# Substitutions in an antibody Fv against a mycobacterial DUF4242 protein

The target was a DUF4242 domain-containing protein from Mycobacteriaceae.

Target sequence: MLTADAPSSCCLAEWYLPDLTDELIDIYVARLVTASAAMRAEGADVHLMLTVAVPGDEVLYGVFDGCDPETVERTCERAGLTPERLSGKVGTRILHASESP

Starting Fv, numbered sequentially along each chain: VH: EVQLLESGGGLVQPGGSLRLSCAASGFTLSSYGMSWVRQAPGKGLEWVSSILKLTGDTYYADSVKGRFTISRDNSKNTLYLQMNSLRAEDTAVYYCARDNGGFLGSPDNDYVWGQGTTVTVSS VL: QAVLTQPASLSASPGASASLTCTLRSGLNVGDYVIYWYQQKPGSPPQYLLRYDLLGFKQQGSGVPSRFSGSKDASANAGILLISGLQSEDEADYYCMIRYKDQWVFGGGTKLTVL

Predicted structure:
Amino acid sequence: MLTADAPSSCCLAEWYLPDLTDELIDIYVARLVTASAAMRAEGADVHLMLTVAVPGDEVLYGVFDGCDPETVERTCERAGLTPERLSGKVGTRILHASESP
Amino acid sequence: EVQLLESGGGLVQPGGSLRLSCAASGFTLSSYGMSWVRQAPGKGLEWVSSILKLTGDTYYADSVKGRFTISRDNSKNTLYLQMNSLRAEDTAVYYCARDNGGFLGSPDNDYVWGQGTTVTVSS
Amino acid sequence: QAVLTQPASLSASPGASASLTCTLRSGLNVGDYVIYWYQQKPGSPPQYLLRYDLLGFKQQGSGVPSRFSGSKDASANAGILLISGLQSEDEADYYCMIRYKDQWVFGGGTKLTVL
């Protein structure tokens, strides 16, 4: 049985990143997390919730909560990772498998 | 070759208006954030304005808010700075600068600067 | 209080190293900022040298020699541009920059004199 968190409205960022390896994914995610925290220290409402990497397509996705798209774009620029695309008002559904003993 | 070429500078009286242009070649202007930075004679660099790549949102230094407007025309691959209510302290060389790109595979193409155009505001 | 402070001038001999500092004001933490460095020679526009990112990696500008490097000194709350093996053509003005809130903020610049 699957359960879902409440629906949320987020921003989805896409990065096209050549030669994307697991090591580079970790580096880029850490830069985004650090930049988000720095933006929050300055009063912005931005939180990186989730990333999805598709190395075969050379693509990284990031989902941000608290989202004014302008604030997300500035956060990404702080991280040195300006997205190729940014979509606002993205709905998310995070599903959790229920335990079934 | 990636190049930025500013134009439209000149001599203008206080209270006047001027529009600067920055023609981009060798890259697509809409793929990058863009900025204007100025330098008064004998002084350091002062950021003036930026336009975000994706949202198109614009930002201004406090010294120019309400008087200057950054814009771009992607069909002409050109960035603009409309300067109104000019003051003597706006006298400077104005540089167009390409901000960070969206594609990290080309870090050597980040932060390209033009040659500048001179604005002189005097009676 | 200025957001970024750079010494106005610095002199060093050819072949030596120069360490250029960019100090953030109290209340800001250098660890929270990417530090950008630009070189400007008389009569020329600024040119991008490198940036030192939030994780301590640098991204060098095209054609910038590897003898230019960046770091952060957390105890001094400062970004550092190190130029090793100084050459006469390194004589220039050097600016640091951070993105602070919604703005670019430049330091006042350091004039480096070689010899």
């Amino acid at each position: 049985m699957l359960t879902a968190d409440a629906p949320s409205s987020c921003c989805l960022a896409e990065w096209y990143l050549p030669d994307l390896t697991d090591e580079l994914i970790d580096i880029y995610v850490a830069r985004l997390v650090t930049a988000s925290a720095a933006m929050r220290a300055e009063g912005a409402d931005v939180h990186l919730m989730l990333t999805v990497a598709v190395p075969g397509d050379e693509v990284l996705y990031g989902v941000f909560d608290g989202c004014d798209p302008e604030t997300v774009e500035r956060t990404c620029e702080r991280a040195g990772l300006t997205p190729e695309r940014l979509s606002g008002k993205v709905g998310t559904r995070i599903l959790h498998a229920s335990e079934s003993p | 070759e990636v190049q930025l070429l500013e134009s439209g500078g000149g001599l203008v009286q206080p209270g006047g208006s001027l529009r600067l242009s920055c023609a981009a070649s060798g890259f697509t202007l809409s793929s990058y954030g863009m900025s204007w930075v100025r330098q008064a004679p004998g002084k350091g660099l002062e950021w003036v304005s930026s336009i975000l790549k994706l949202t198109g949102d614009t930002y201004y230094a406090d010294s120019v808010k309400g008087r200057f407007t950054i814009s771009r025309d992607n069909s002409k691959n050109t960035l603009y700075l409309q300067m109104n209510s000019l003051r003597a302290e706006d006298t400077a060389v104005y540089y167009c600068a390409r901000d960070n790109g969206g594609f990290l595979g080309s870090p050597d193409n980040d932060y390209v600067w033009g040659q500048g155009t001179t604005v002189t505001v005097s009676s | 209080q200025a957001v970024l402070t750079q010494p106005a001038s610095l002199s060093a001999s050819p072949g030596a190293s120069a360490s250029l500092t960019c100090t953030l004001r109290s209340g800001l933490n250098v660890g929270d900022y990417v530090i950008y460095w630009y070189q400007q020679k008389p009569g020329s526009p600024p040119q991008y040298l490198l940036r030192y990112d939030l994780l301590g990696f640098k991204q060098q500008g095209s054609g910038v020699p590897s003898r230019f490097s960046g770091s952060k000194d957390a105890s001094a709350n400062a970004g550092i541009l190190l130029i090793s093996g100084l050459q006469s053509e390194d004589e220039a003005d050097y600016y640091c920059m951070i993105r602070y809130k919604d703005q670019w903020v430049f330091g006042g610049g350091t004039k480096l004199t070689v010899l």

All complexes were modelled, and every binding outcome was a prediction rather than a measurement.

Mutant 1. The predicted effect of heavy T55N on binding, judged against the starting Fv as the reference, was a large reduction. In CDR-H2, the threonine had rested against target P69 and hydrogen-bonded to target E73 through both its backbone and its hydroxyl. The mutant could not be placed reliably, but asparagine probably failed to reproduce that compact, branched fit.

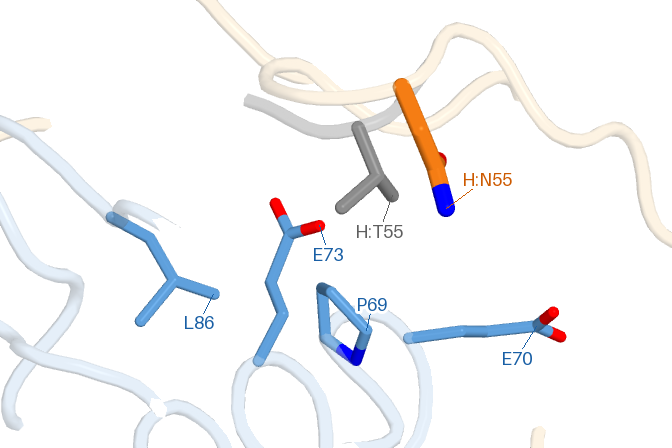
Heavy T55N near target P69, E70, E73 and L86, with the old side chain gray, the new one orange and target residues blue. These views use one predicted model apiece and draw its polar contacts as dashes; the text follows the consensus of the predictions, so the two can differ.

Mutant 2. Applied together, light Y33D and D53T were predicted to be strongly detrimental. Light Y33 in CDR-L1 had hydrogen-bonded to target E42 and lain against target R78, while light D53 in CDR-L2 had formed a salt bridge with target R31. No dependable complex emerged. An acid facing target E42 and the loss of the salt bridge were both plausible causes.

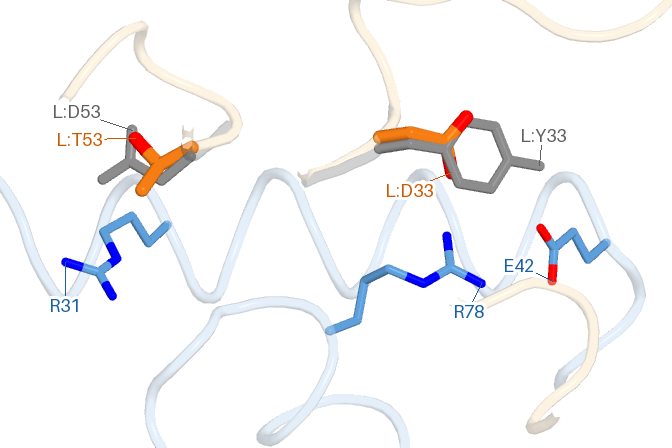
Light Y33D and D53T, laid onto the reference pose, with target R31, E42 and R78.

Mutant 3. With heavy N100K and F103G in CDR-H3, computed affinity fell far below the reference. The asparagine had hydrogen-bonded to target T82, and the phenylalanine had covered target L17 and P18. The mutant's placement was uncertain, and the effect of adding a long cation could not be separated from that of removing the ring.

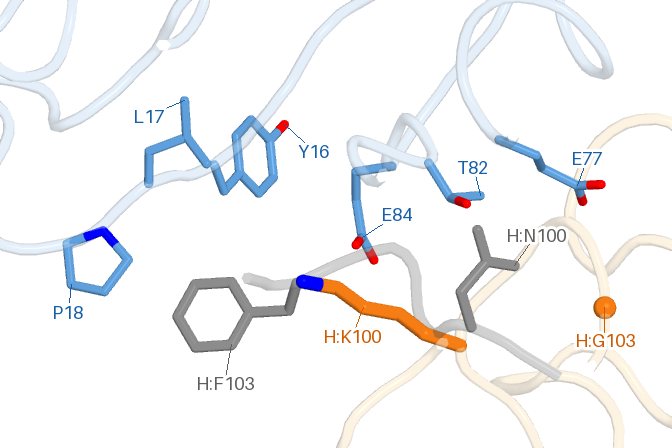
Heavy N100K and F103G, superposed on the reference pose, with target L17, P18, E77 and T82.

Mutant 4. The modelled effect of heavy N100R with light L54F was a large reduction in binding. Heavy N100 had bonded to target T82, and light L54 in CDR-L2 had sat against target T34 and A35 on a helix. Either larger side chain might have crowded its site, although there was no trustworthy structure to check.

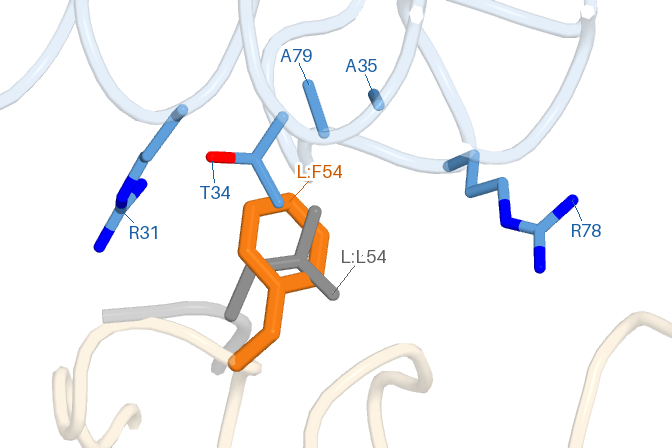
Light L54F beside target R31, T34, A35, R78 and A79.

Mutant 5. Applied to this Fv, heavy D57S and F103N were predicted to be highly beneficial, and the mutant became the reference. Heavy D57 in CDR-H2 had held its negative charge close to target E70, whereas serine kept the contact and added a hydrogen bond. Heavy N103 traded the ring's packing on target L17 and P18 for a hydrogen bond to the target T82 backbone. Light L54 also reached target R78. Relief of repulsion and the new polar contacts could each have contributed.

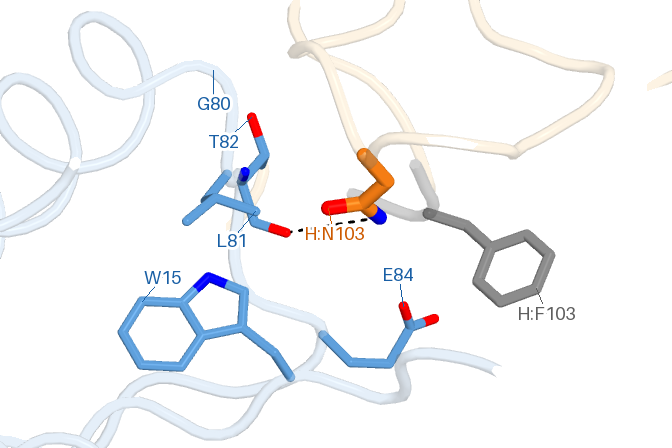
Heavy F103N, with the old binder laid onto the new pose, near target W15, G80, L81, T82 and E84.

Mutant 6. With light D53W, predicted affinity decreased relative to the reference. The salt bridge to target R31 gave way to an indole that only grazed target Y28, and the Fv shifted. Despite some added CDR-H2 packing, heavy S57 lost its bond to target E70, and light D32 let go of target A38 and R78. The bulky ring apparently disturbed contacts well beyond its own site.

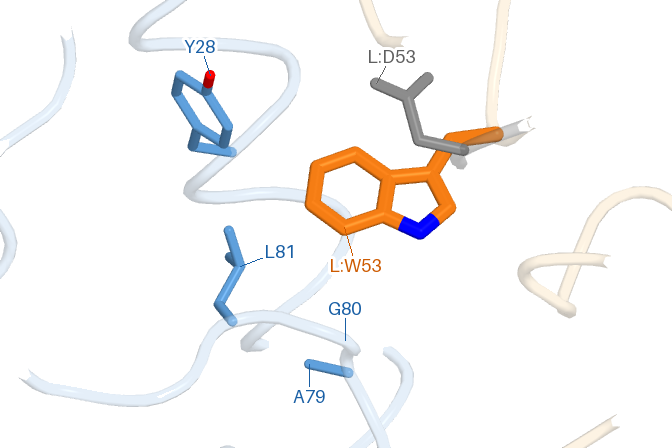
Light D53W, with the old binder superposed on the new pose, near target Y28, A79, G80 and L81.

Mutant 7. The computed effect of heavy K53G with light L55I was a large loss of binding. In CDR-H2, glycine kept the backbone hydrogen bond to target E73 but lacked the lysine's bond to the target P83 backbone. In CDR-L2, isoleucine retained the leucine's contacts with target A30 and R31 and added I27. That pointed to the missing lysine, or a looser loop, although neither substitution was tested alone.

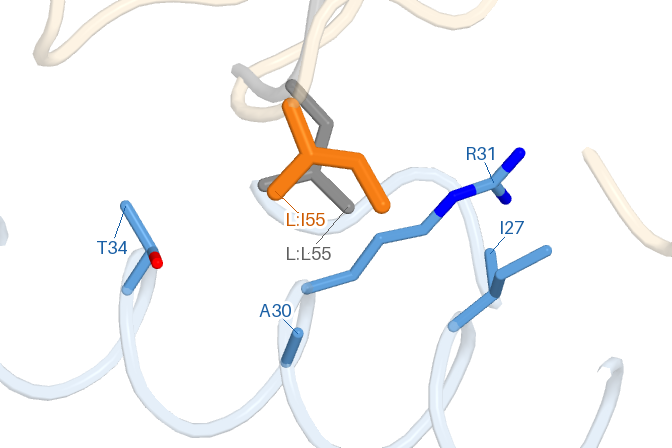
Light L55I with target I27, A30, R31 and T34.

Mutant 8. On its own, heavy N103Q was predicted to be detrimental to binding. Asparagine had hydrogen-bonded to the target T82 backbone, but glutamine found no lasting partner. Since both carry an amide, the extra methylene probably put that group out of register with the target loop.

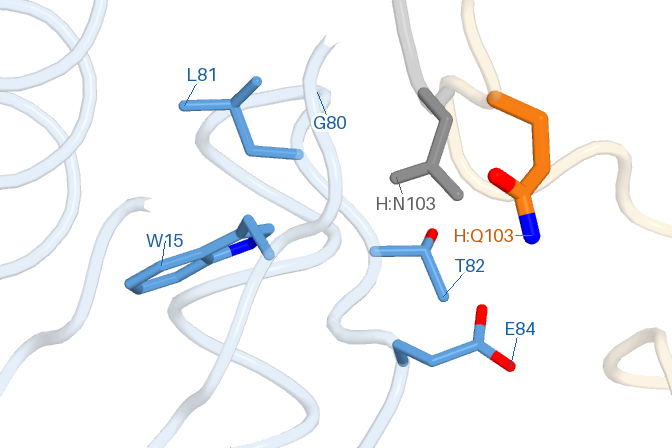
Heavy N103Q near target W15, G80, L81, T82 and E84.

Mutant 9. With heavy L52I and N103G, modelled affinity dropped far below the reference. Heavy L52 in CDR-H2 had leaned on target E73, and heavy N103 had bonded to the target T82 backbone. The complex was too uncertain to interpret. Glycine necessarily removed the amide, and isoleucine's branching near the backbone may also have fitted poorly.

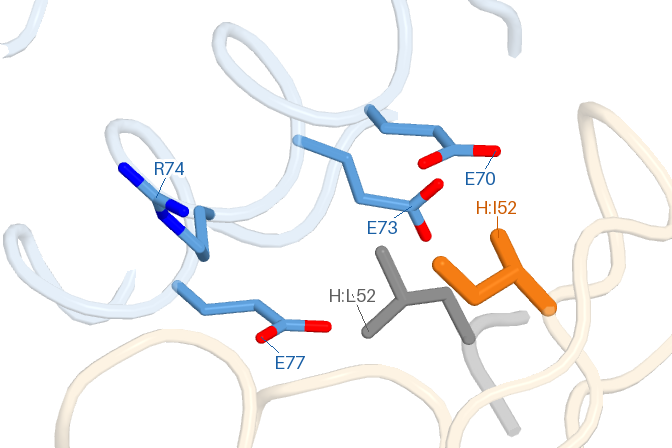
Heavy L52I facing target E70, E73, R74 and E77.

Mutant 10. The predicted effect of light V34M in CDR-L1 was a reduction in binding. Valine had touched target R78, whereas the longer methionine lay against target G80. Light D32 lost its backbone bond to target R78, and light Y33 lost its packing against target E42. A new salt bridge from heavy K53 to target E84 seemingly could not offset this loosening of CDR-L1.

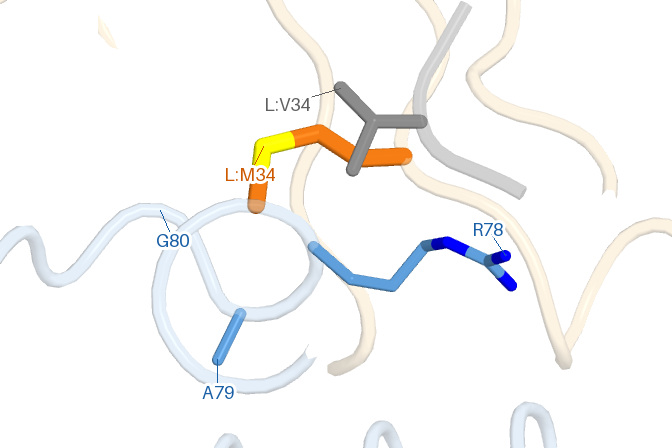
Light V34M beside target R78, A79 and G80.

Mutant 11. Applied together, heavy L52K and G102W were predicted to be severely detrimental. The leucine had contacted target E73, and the CDR-H3 glycine had just brushed target G80 and T82. No convincing binding mode was found. There may have been no room for tryptophan, or lysine may have replaced leucine's packing poorly despite the nearby acids.

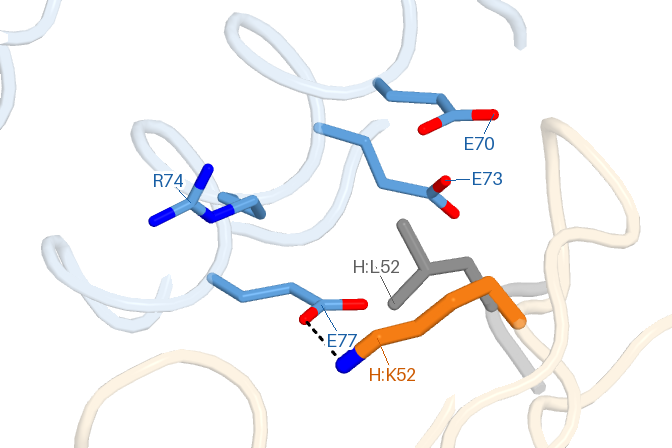
Heavy L52K with target E70, E73, R74 and E77.

Mutant 12. With light R99D in CDR-L3, computed affinity increased, and this mutant became the reference. Arginine had formed a salt bridge with target E77. Aspartate paired with target R74 instead and kept the backbone bond to target R78. Heavy L52 gained packing on target R74, heavy G102 and L104 engaged target T82 and G80, and heavy D99 no longer sat near the like charge of target E77. These changes presumably outweighed the bonds lost from heavy S57 to target E70 and from light K101 to target R74.

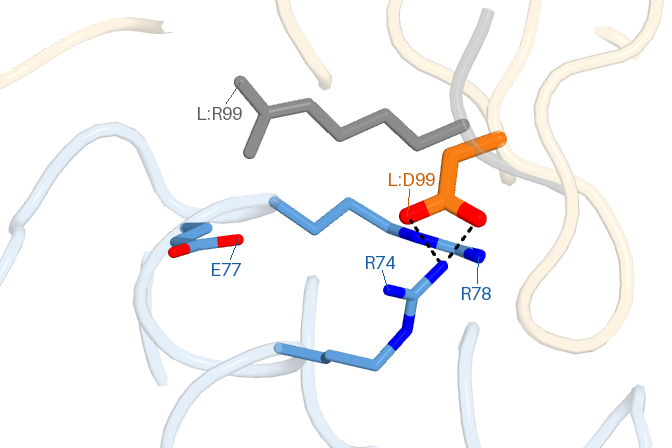
Light R99D near target R74, E77 and R78.

Mutant 13. The modelled effect of heavy N103G with light D99Y was a large reduction in binding. Heavy N103 had touched target L17 and L81 and bonded to the T82 backbone, while glycine made only glancing contact. Light Y99 lay against target R74 but had neither the salt bridge nor the backbone bond to target R78. Either loss could have mattered. Every mutant carrying heavy G103 had fared badly, though always alongside another substitution.

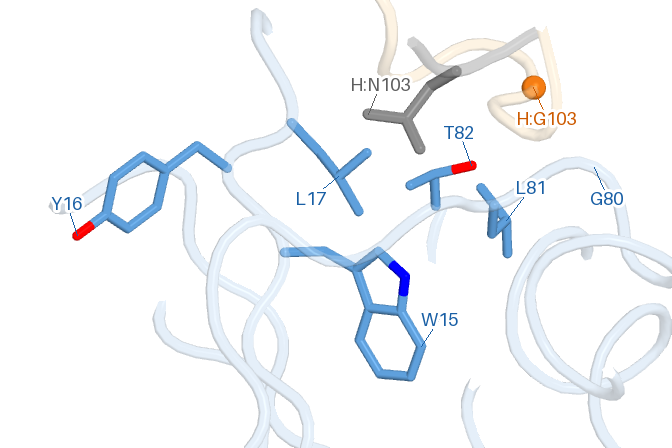
Heavy N103G among target W15, Y16, L17, G80, L81 and T82.

Mutant 14. Applied to the reference, light Y33R was predicted to weaken binding. Tyrosine had hydrogen-bonded to target E42 and nestled against both E42 and R78. Arginine made a salt bridge with target E42 but brought its charge close to target R78, which lost its bond to the light D32 backbone. A neutral ring seemed better suited to lying between opposite charges.

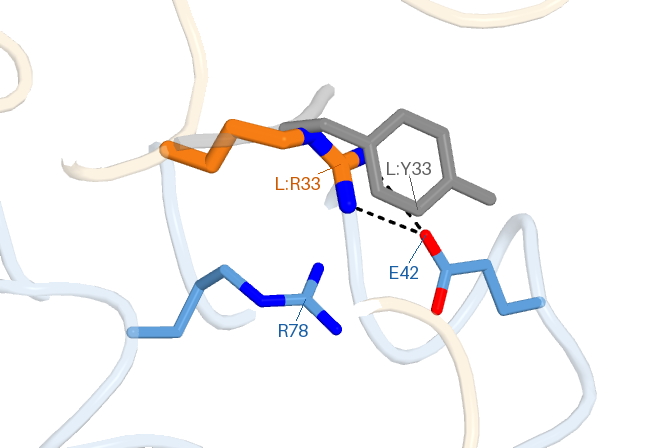
Light Y33R with target E42 and R78.

Mutant 15. With light D32Y and K101L, expected affinity roughly matched the reference, which was retained. In CDR-L1, tyrosine extended the contact at target A38 to A37 and A41 and kept the backbone bond to target R78. In CDR-L3, leucine preserved the lysine's packing and backbone bond at target E42. Reliance on the main chain may have made both positions tolerant, or the added packing may have been cancelled by CDR-H3 contacts lost along target G80 to T82.

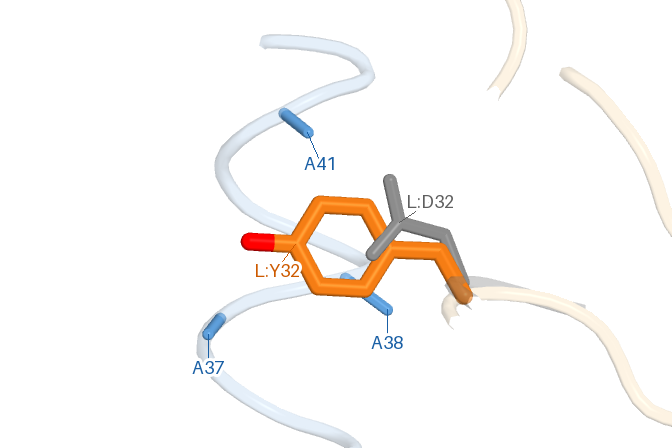
Light D32Y beside target A37, A38 and A41.

Mutant 16. The predicted effect of heavy G105D with Y111P, both in CDR-H3, was an improvement in binding, and the mutant became the reference. Neither original residue had held a steady contact. Heavy D105 now formed a salt bridge with target R31, while heavy P111 remained off the interface. Heavy K53 gained bonds to target P83 and E84, heavy S57 regained its bond to target E70, and heavy N103 gave up its bond to target T82. The bridge to target R31 was the most direct explanation, but proline may also have helped by shaping the loop.

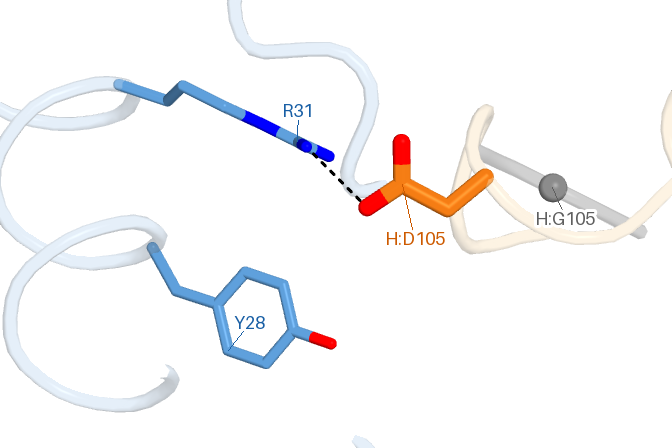
Heavy G105D near target Y28 and R31.

Mutant 16 was the best design overall and was predicted to bind far better than the start. It carried heavy D57S, F103N, G105D and Y111P, together with light R99D.

Final sequence: VH: EVQLLESGGGLVQPGGSLRLSCAASGFTLSSYGMSWVRQAPGKGLEWVSSILKLTGSTYYADSVKGRFTISRDNSKNTLYLQMNSLRAEDTAVYYCARDNGGNLDSPDNDPVWGQGTTVTVSS VL: QAVLTQPASLSASPGASASLTCTLRSGLNVGDYVIYWYQQKPGSPPQYLLRYDLLGFKQQGSGVPSRFSGSKDASANAGILLISGLQSEDEADYYCMIDYKDQWVFGGGTKLTVL

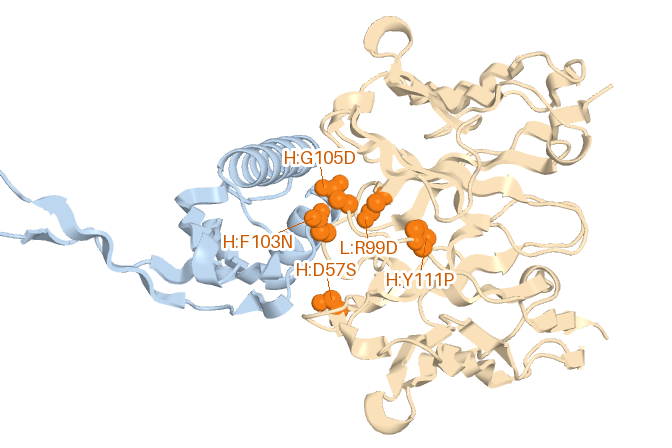
The final complex, with the target pale blue, the binder pale orange and side chains that differ from the start as orange spheres.

Overall, the predictions favored a binder that matched the charges along the target helix from P69 to A79 residue by residue. In CDR-H2, that meant leucine at heavy 52 and 54 for packing, lysine at heavy 53 to reach target P83 and E84, and small hydroxyl side chains at heavy 55 and 57 for target E73 and E70. Further along, it meant an acid at light 99 for target R74, a compact valine at light 34, and tyrosine at light 33 between target E42 and R78.

Around target R31, the favored arrangement had leucines at light 54 and 55 and an acid within reach, finally heavy D105. Heavy G102 and L104 bonded backbone to backbone with target T82 and G80. Heavy 103 did best as a short amide, which ended up hydrogen-bonded to target Y28 and R31. Light 32 and 101 tolerated a joint change.

The models argued against lengthening heavy 103 or light 34, putting asparagine at heavy 55 or tryptophan at light 53, and placing a cation at light 33. Less certainly, because the evidence came from paired substitutions, they also disfavored an acid at heavy 57, glycine at heavy 53 or 103, long cations at heavy 100, and bulky rings at heavy 102 or light 54.